Biochemist: The target is MJ0327, an uncharacterized protein from Methanocaldococcus jannaschii: MINMKVAISMDVDKISNSFEDCKYFLIVRIDDNEVKSTKVIFNDESGKKSIVKENVNAIICKNISEENYKKFSKKIEIYHAEGDDVDKNISLFIEGELSKISNP

The starting antibody Fv is: VH: EVQLLESGGGLVQPGGSLRLSCAASGFTFSSYGMSWVRQAPGKGLEWVSSILANPKYTYYADSVKGRFTISRDNSKNTLYLQMNSLRAEDTAVYYCARDATLFYNSERNEVVWGQGTTVTVSS VL: QAVLTQPASLSASPGASASLTCTLRSGISVDSYPIYWYQQKPGSPPQYLLRYDSESRKQQGSGVPSRFSGSKDASANAGILLISGLQSEDEADYYCMIRQGGYRVFGGGTKLTVL

In silico complex, binder last:
Amino acid sequence: MINMKVAISMDVDKISNSFEDCKYFLIVRIDDNEVKSTKVIFNDESGKKSIVKENVNAIICKNISEENYKKFSKKIEIYHAEGDDVDKNISLFIEGELSKISNP
Amino acid sequence: EVQLLESGGGLVQPGGSLRLSCAASGFTFSSYGMSWVRQAPGKGLEWVSSILANPKYTYYADSVKGRFTISRDNSKNTLYLQMNSLRAEDTAVYYCARDATLFYNSERNEVVWGQGTTVTVSS
Amino acid sequence: QAVLTQPASLSASPGASASLTCTLRSGISVDSYPIYWYQQKPGSPPQYLLRYDSESRKQQGSGVPSRFSGSKDASANAGILLISGLQSEDEADYYCMIRQGGYRVFGGGTKLTVL
């Protein structure tokens, strides 16, 4: 079993084009390859600090600034979303199909 | 013991159809993505198609897109490949493979291959 | 340009080491992908050897001797399969593979000869 938390940068019902300017972060807890719960953290002044406090294991986003990549990638693996469908990307992540962002 | 056994290969004329099956045992079939990989005589490995554990998501190599359909029946622990509009270049040994999952908490988180079934497309 | 490039052949002596490379094309980075390695002997299906992403995210296949190991050379944009203490039974074809958003791409394979 793998117990993981994943943060996904969201706009409304789609994965955002921008990690920095997304509307909110969806925190997905995955256990035994299944989504067990979700939680919303609005992207306000403290939103990105809240992600650190959530102890997420991974981030799924379409794009991330070099500044934020350097900030998070030391302890958090950052995965490139395939399109903007959130359910698809959760499935791809769980099955190990997403690739990591390595040079934003 | 994890086992994959392919069947349904044979000789077929160009334009014909075949359905390949892969019987799986020794693991929780529904928890794993599955793939078809082929190897033409004297050539390397070529990925054909994959279906995720979430079977809503299927993927095809460009060379087979629109002609081949991957599917699974989790109640029968069986993977399928429907091959239509077959061409001479589809001649190969077709292998079934269980994909590894990176996040599954299992001591058997590895890729497993079947023995292969031979498809020959010839006039 | 092929997505994954492997040399067609490689020869090495028994007891030596072989370093088999799997180079990703420009535009994609080896650091983004776990590299899967397979061995195939004549007349047999491929067999899984190992997967390497990083030292903390690697996996050795069941029954695969520890003399087989994976690594990455970021400056060459390549995955590497190292086989140390070469034995005659290591003579085989070796394939690398990556997974790209549901797709799989194999290298062309390297024929390793042990002489």

Structural biologist: All structures and outcomes here are computed predictions, plausible but unverified by measurement.

Biochemist: Numbering sequentially along each chain, the first candidate changes heavy-chain asparagine 105 to leucine, at a CDR-H3 position with no stable target contact. Does binding go down?

Structural biologist: Yes, predicted binding falls, so the starting design remains the template. Leucine finds no lasting partner either, while heavy-chain Phe103 gains contact with target Ile30. The contacts don't explain the loss.

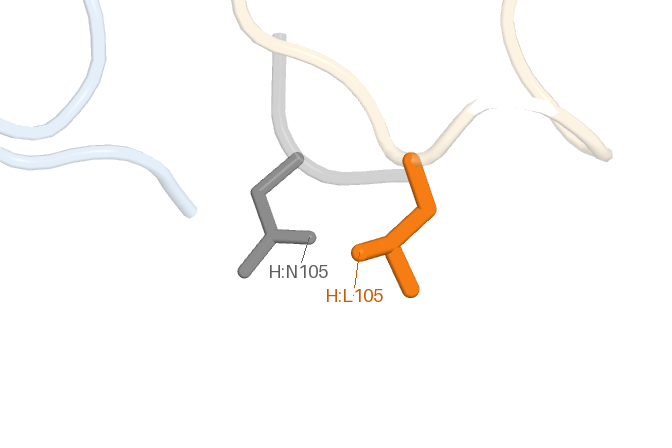
Heavy-chain asparagine 105 to leucine, old side chain gray and new orange, with no target residue (otherwise blue) near enough to draw. Here and below, any dashes link polar atoms that lie close in one sampled model; the text goes by what most predictions agree on, which may be fewer bonds.

Biochemist: Should heavy-chain glutamate 110 to serine and light-chain glycine 101 to alanine go into affinity maturation? The glutamate has no regular partner; the glycine, in CDR-L3, shares a backbone hydrogen bond with target Glu97.

Structural biologist: Yes, predicted binding improves slightly, and both enter the template. Alanine keeps that bond and reaches target Glu82, while serine stays unengaged. Hydrogen bonds to target Glu95 and Asn33 appear elsewhere as contacts with Ser91 disappear. Either mutation could be responsible.

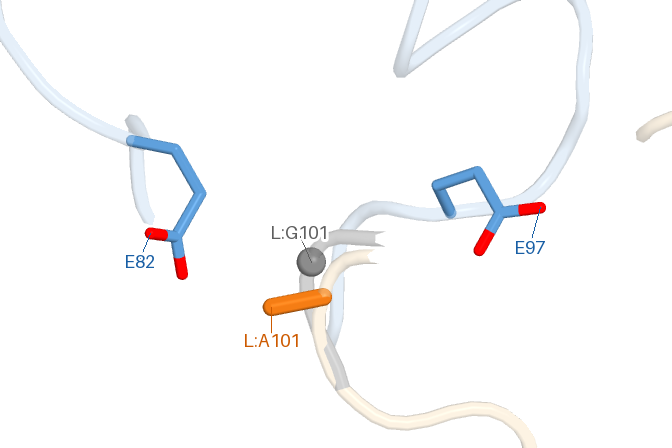
Light-chain glycine 101 to alanine, beside target Glu82 and Glu97.

Biochemist: Next come heavy-chain leucine 102 to valine and light-chain alanine 101 to glycine. The alanine touches target Glu82; the CDR-H3 leucine rests against target Met4 and Phe93, bonding backbone to backbone with Ile94. Is binding poorer, as my colleague suspects?

Structural biologist: No, modelled binding is comparable, and the template stands. Valine keeps the backbone bond and meets target Phe93 and Ile94, while glycine only grazes target Glu82 and Glu97.

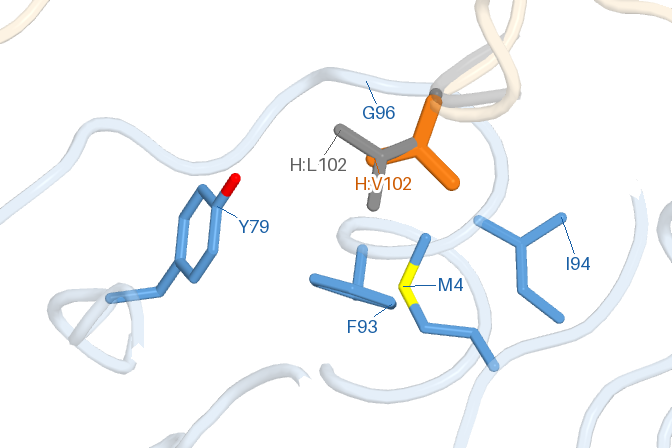
Heavy-chain leucine 102 to valine, near target Met4, Phe93 and Ile94.

Biochemist: What does heavy-chain leucine 102 to valine alone, on that same hydrophobic patch, do to affinity?

Structural biologist: It raises predicted affinity slightly and joins the template. Valine touches target Met4, Phe93 and Ile94 with the backbone bond intact. Its compact branch may fit a little better, an advantage the glycine apparently offsets in the previous candidate.

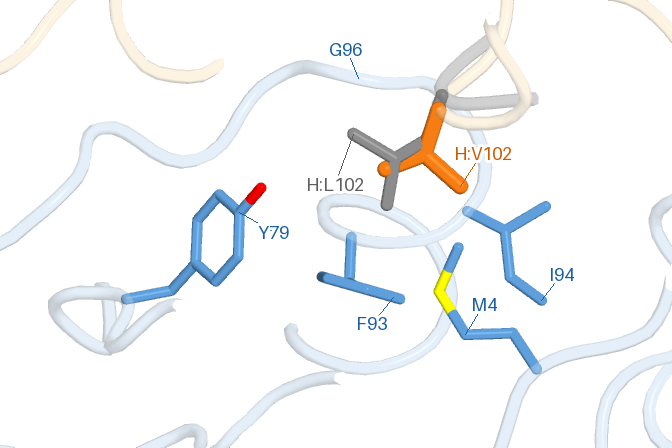
Heavy-chain leucine 102 to valine, among target Met4, Tyr79, Phe93 and Ile94.

Biochemist: Take heavy-chain tyrosine 57 to glutamine, threonine 101 to glutamate and phenylalanine 103 to isoleucine. On the target, the tyrosine touches Lys88 and Ser91, the threonine hydrogen-bonds to Asn33, and the phenylalanine covers Ile2, Asn3, Met4, Ile30 and Asn33. Tighter or looser?

Structural biologist: Far looser in the prediction, so none is kept. Glutamine retains target Lys88 and glutamate Asn33, but isoleucine meets Gly96 instead. Heavy-chain Val102 loses target Phe93 and its bond to Ile94. CDR-H3 seems displaced, though no single mutation can be blamed.

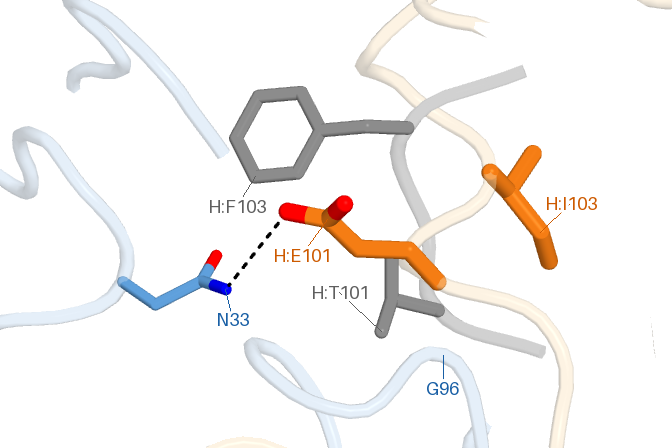
Heavy-chain phenylalanine 103 to isoleucine and threonine 101 to glutamate, with target Asn33 and Gly96.

Biochemist: Now heavy-chain tyrosine 32 to asparagine, heavy-chain tyrosine 57 to glutamate and light-chain tyrosine 103 to asparagine. These rings respectively skim target Asn33 and Glu95, lean on Lys88 and Ser91, and brush Glu97. Does binding drop?

Structural biologist: Yes, it is predicted to drop, leaving the template unchanged. Glutamate forms a salt bridge with target Lys88, but the asparagines contribute little contact, and hydrogen bonds to target Glu95 and Asn33 vanish elsewhere. The charge pair probably cannot repay the combined losses.

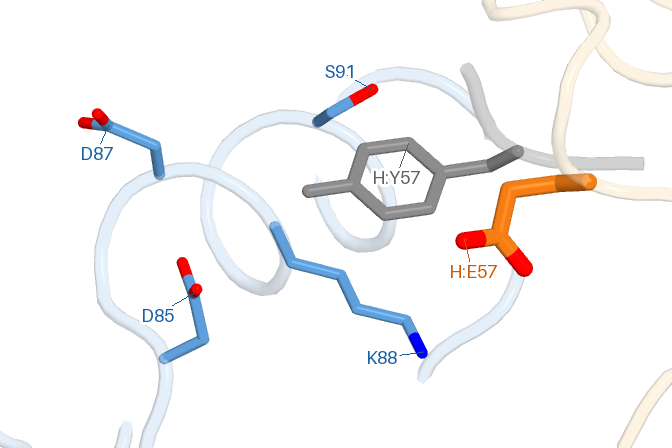
Heavy-chain tyrosine 57 to glutamate, near target Asp87, Lys88 and Ser91.

Biochemist: Heavy-chain Ser110 has no persistent target contact. Is serine 110 to glutamine worth including in maturation?

Structural biologist: It's optional; computed binding seems unaffected, and serine stays. Glutamine also finds no partner, which may explain the indifference.

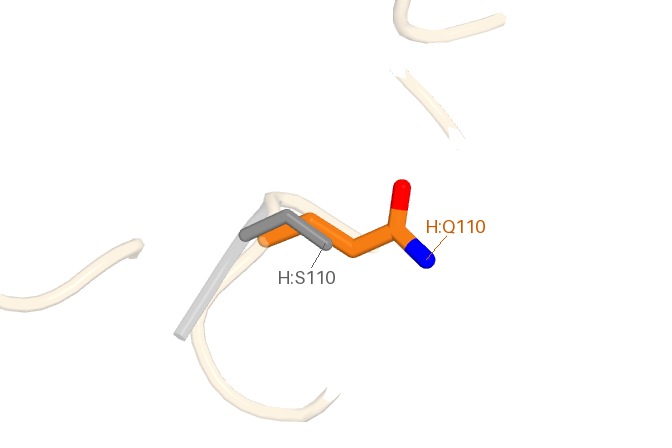
Heavy-chain serine 110 to glutamine, with no target residue close enough to show.

Biochemist: Consider heavy-chain valine 102 to methionine with light-chain arginine 57 to methionine and arginine 99 to lysine. Valine occupies the hydrophobic patch. Light-chain Arg57 contacts target Glu77 and Tyr79; light-chain Arg99 engages target Glu95, Gly96 and Glu97. Is my colleague right to expect weaker binding?

Structural biologist: No, predicted binding is stronger, and this becomes the template. Heavy-chain Met102 spans target Tyr79, Phe93, Ile94 and Gly96. Lysine preserves the hydrogen bond to target Glu95 and salt bridge to Glu97. Light-chain Met57 scarcely reaches the target, but light-chain Asp53 no longer sits close to target Glu77, possibly easing repulsion. Individual contributions aren't separated here.

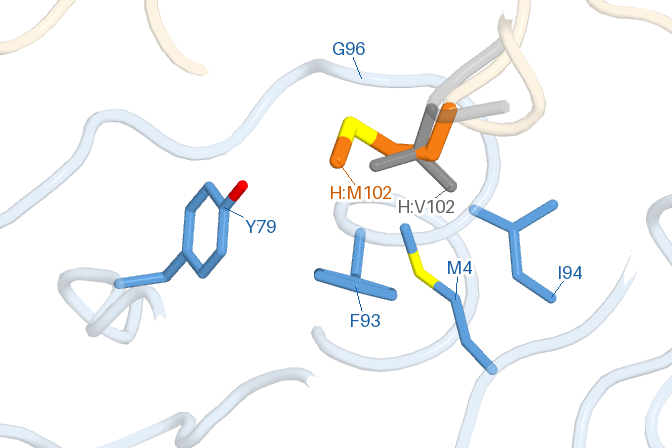
Heavy-chain valine 102 to methionine, with target Tyr79, Phe93, Ile94 and Gly96.

Biochemist: In this template, what does light-chain alanine 101 to glycine do, removing the methyl against target Glu82?

Structural biologist: Nothing meaningful to predicted affinity, so alanine remains. That contact goes, but the backbone bond to target Glu97 survives and may matter more.

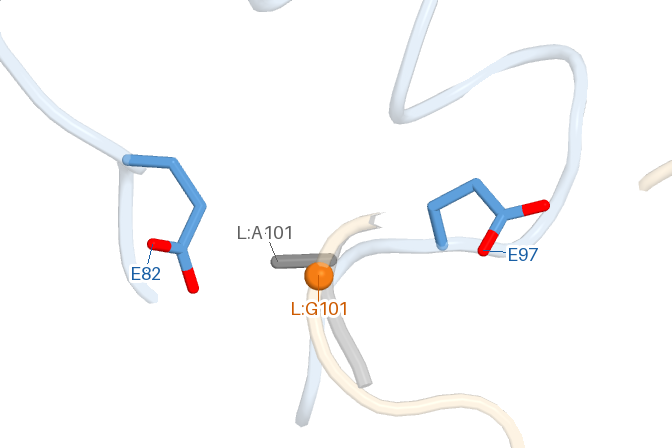
Light-chain alanine 101 to glycine, beside target Glu82 and Glu97.

Biochemist: Tighter or looser after heavy-chain methionine 102 to valine, shortening the side chain that reaches target Tyr79 and Gly96?

Structural biologist: Neither, in the model; methionine stays. Valine trades those contacts for target Met4 while holding Phe93 and Ile94. This suggests the earlier gain owes more to the light-chain mutations.

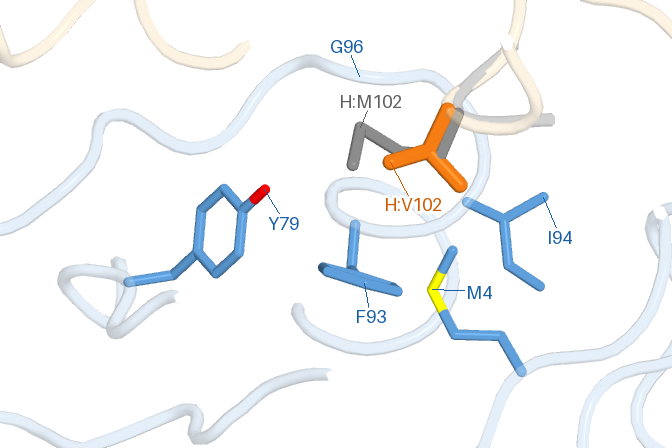
Heavy-chain methionine 102 to valine, near target Met4, Phe93 and Ile94.

Biochemist: On that same patch, does heavy-chain methionine 102 to arginine reduce binding?

Structural biologist: Yes, expected binding declines, and the template keeps methionine. Arginine retains the backbone bond, even adding a salt bridge to target Glu77 and a hydrogen bond to Tyr79. Stripping water from its charge beside nonpolar residues may cost more than those bonds return.

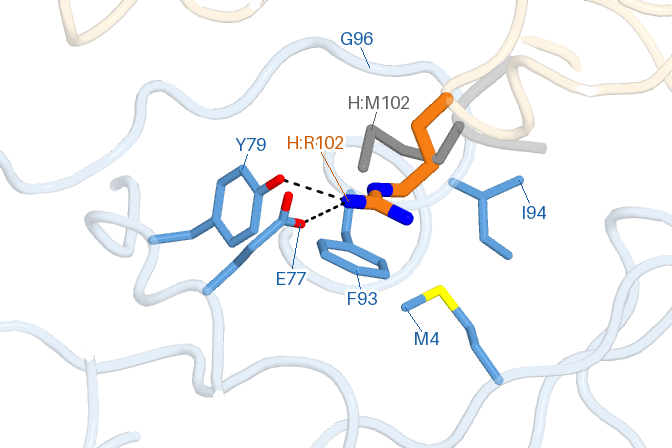
Heavy-chain methionine 102 to arginine, with target Glu77, Tyr79 and Phe93.

Biochemist: Should heavy-chain phenylalanine 103 to serine go forward? The ring lies across target Ile2, Asn3, Met4, Ile30 and Asn33.

Structural biologist: It's optional, with predicted binding unchanged, and isn't adopted. Serine hydrogen-bonds to target Asn33 and the Met1 backbone. Polar bonds may compensate for lost packing, so the ring appears replaceable.

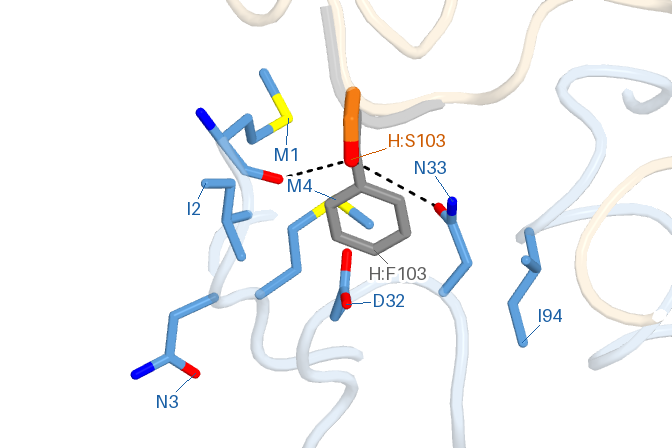
Heavy-chain phenylalanine 103 to serine, among target Met1, Ile2, Met4 and Asn33.

Biochemist: Heavy-chain Tyr32 only skims target Asn33 and Glu95. My colleague thinks tyrosine 32 to threonine weakens binding. Does it?

Structural biologist: No, computed binding is similar, and tyrosine stays. Threonine just brushes target Glu95, suggesting this CDR-H1 side chain is peripheral.

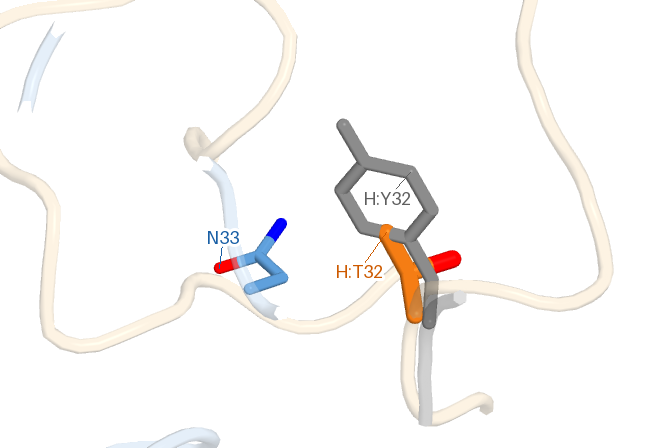
Heavy-chain tyrosine 32 to threonine, near target Asn33.

Biochemist: How does neighboring heavy-chain serine 31 to asparagine affect affinity? The serine hardly reaches target Asn33.

Structural biologist: Predicted affinity holds steady, as does the template. Asparagine touches and hydrogen-bonds to target Glu34, perhaps merely replacing bonds to water.

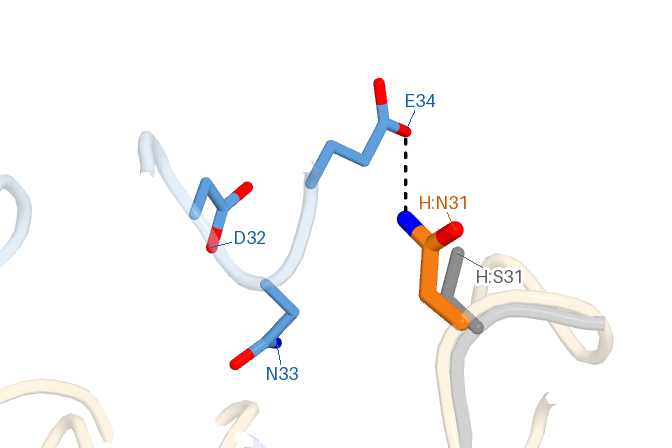
Heavy-chain serine 31 to asparagine, beside target Asp32, Asn33 and Glu34.

Biochemist: Light-chain Arg104, in CDR-L3, forms a salt bridge with target Glu97. Tighter or looser after arginine 104 to lysine?

Structural biologist: Tighter, by prediction, and lysine enters the template. The salt bridge persists and no contacts change elsewhere, so the contacts leave the gain unexplained.

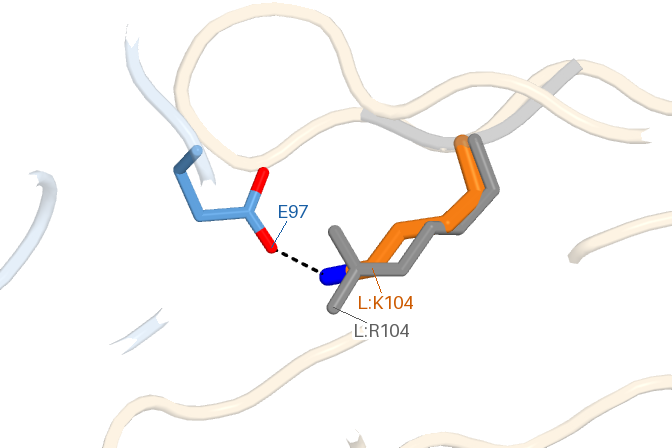
Light-chain arginine 104 to lysine, with target Glu97.

Biochemist: Does binding fall with heavy-chain methionine 102 to leucine plus light-chain alanine 101 to glycine? Methionine covers the target's Phe93 patch, and alanine contacts its Glu82 and Glu97.

Structural biologist: No, modelled binding stays level; neither is retained. Leucine meets target Met4, Phe93 and Gly96, and glycine loses Glu82. Both backbone bonds survive, probably preserving the fit.

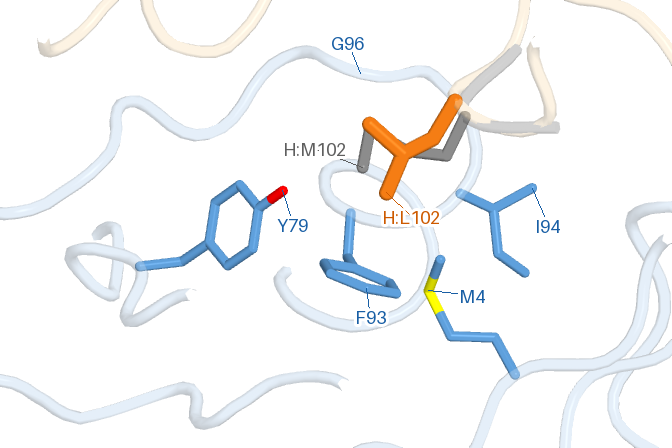
Heavy-chain methionine 102 to leucine, near target Met4, Phe93 and Gly96.

Biochemist: Does light-chain serine 32 to asparagine belong in maturation? This CDR-L1 serine hydrogen-bonds to target Ser102 and the Lys100 backbone.

Structural biologist: It's optional; predicted binding hardly moves, and serine remains. Asparagine loses the side-chain bond to target Lys100 but keeps the backbone pairing and the bond to target Ser102, which apparently suffice.

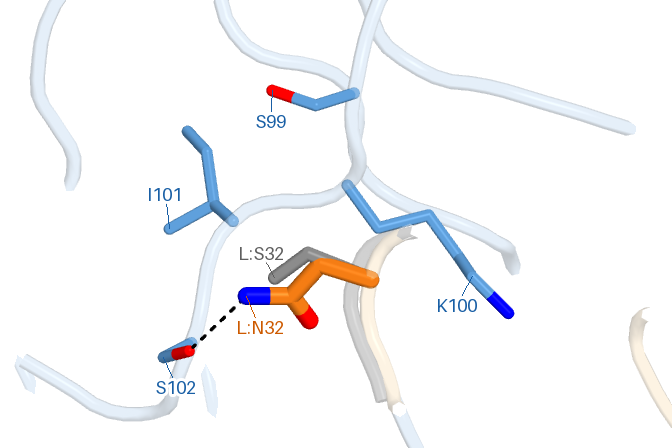
Light-chain serine 32 to asparagine, beside target Lys100 and Ser102.

Biochemist: With light-chain Lys104 in place, my colleague expects light-chain alanine 101 to glycine to bind more poorly, given alanine's contact with target Glu82. Is that so?

Structural biologist: No, predicted binding is again comparable, and the template stands. Glycine still pairs with the backbone of target Glu97, so the methyl seems dispensable here.

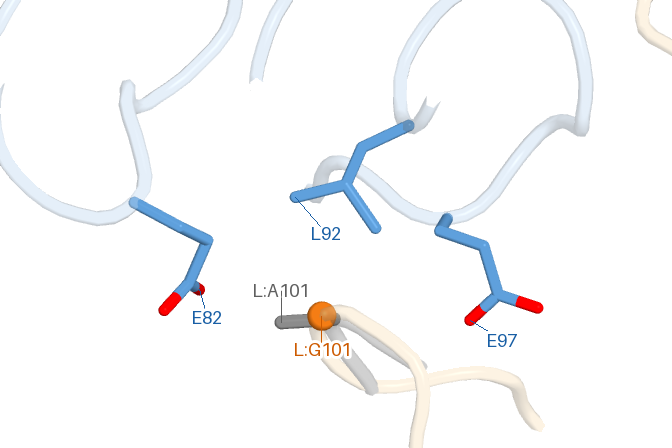
Light-chain alanine 101 to glycine, with target Glu82, Leu92 and Glu97.

Biochemist: What do heavy-chain methionine 102 to valine and light-chain serine 32 to aspartate do to affinity? Methionine sits on the hydrophobic patch, while serine holds target Lys100 and Ser102.

Structural biologist: Nothing appreciable in the prediction, so neither is adopted. Valine contacts target Met4, Phe93 and Ile94. Aspartate keeps both of serine's partners and also bonds to the backbone of target Ser102. Each seems to fill its predecessor's role.

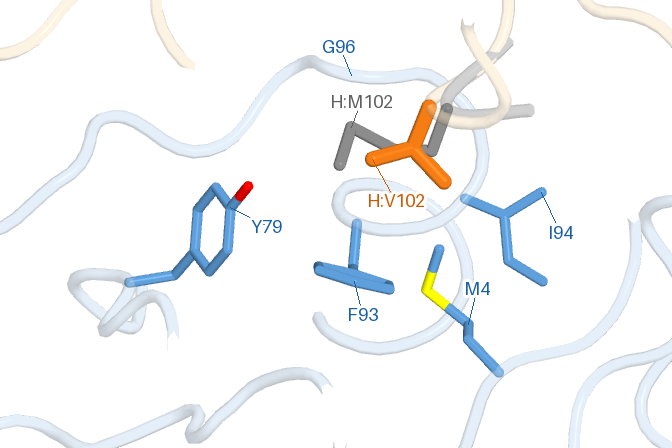
Heavy-chain methionine 102 to valine, among target Met4, Tyr79, Phe93 and Ile94.

Biochemist: Which design comes out best overall?

Structural biologist: The one carrying heavy-chain Met102 and Ser110 with light-chain Met57, Lys99, Ala101 and Lys104. It is predicted to bind far better than the start, with a confidently modelled interface: VH: EVQLLESGGGLVQPGGSLRLSCAASGFTFSSYGMSWVRQAPGKGLEWVSSILANPKYTYYADSVKGRFTISRDNSKNTLYLQMNSLRAEDTAVYYCARDATMFYNSERNSVVWGQGTTVTVSS VL: QAVLTQPASLSASPGASASLTCTLRSGISVDSYPIYWYQQKPGSPPQYLLRYDSESMKQQGSGVPSRFSGSKDASANAGILLISGLQSEDEADYYCMIKQAGYKVFGGGTKLTVL

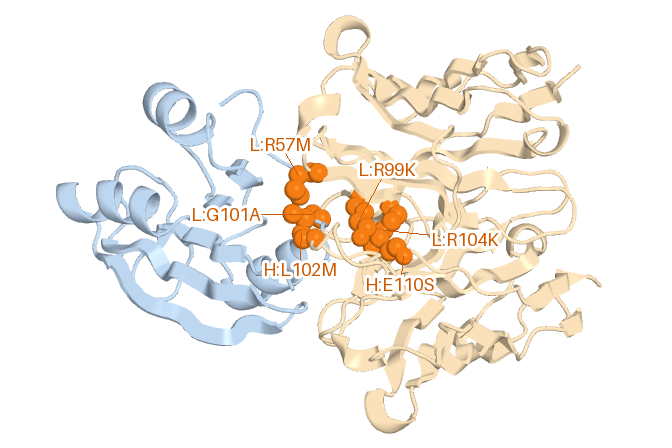
The final complex, target pale blue and binder pale orange, with side chains differing from the start as orange spheres.

Biochemist: What does this target want from a binder?

Structural biologist: The predictions favor hydrogen bonds along the target stretch from Ile94 to Ser102, many through backbone. Heavy-chain 102 pairs with target Ile94, heavy-chain 33 and 53 with target Glu95, light-chain 101 and 102 with target Glu97, and light-chain 32 with target Lys100.

For side chains, they favor a hydrophobic residue at heavy-chain 102 against target Phe93, with methionine, valine and leucine performing similarly. Near target Glu97 they favor positive charge at light-chain 99 and 104, with lysine's advantage isolated only at 104. Light-chain 101 accepts alanine or glycine, and light-chain 32 a small hydrogen-bonding residue. Heavy-chain 103 tolerates phenylalanine or serine.

They disfavor arginine at heavy-chain 102 and leucine at heavy-chain 105. Keeping heavy-chain Tyr57 against target Lys88 and heavy-chain Thr101 against target Asn33 looks prudent, although that evidence comes only from combined mutations. An added hydrogen bond or salt bridge does not by itself promise better predicted binding.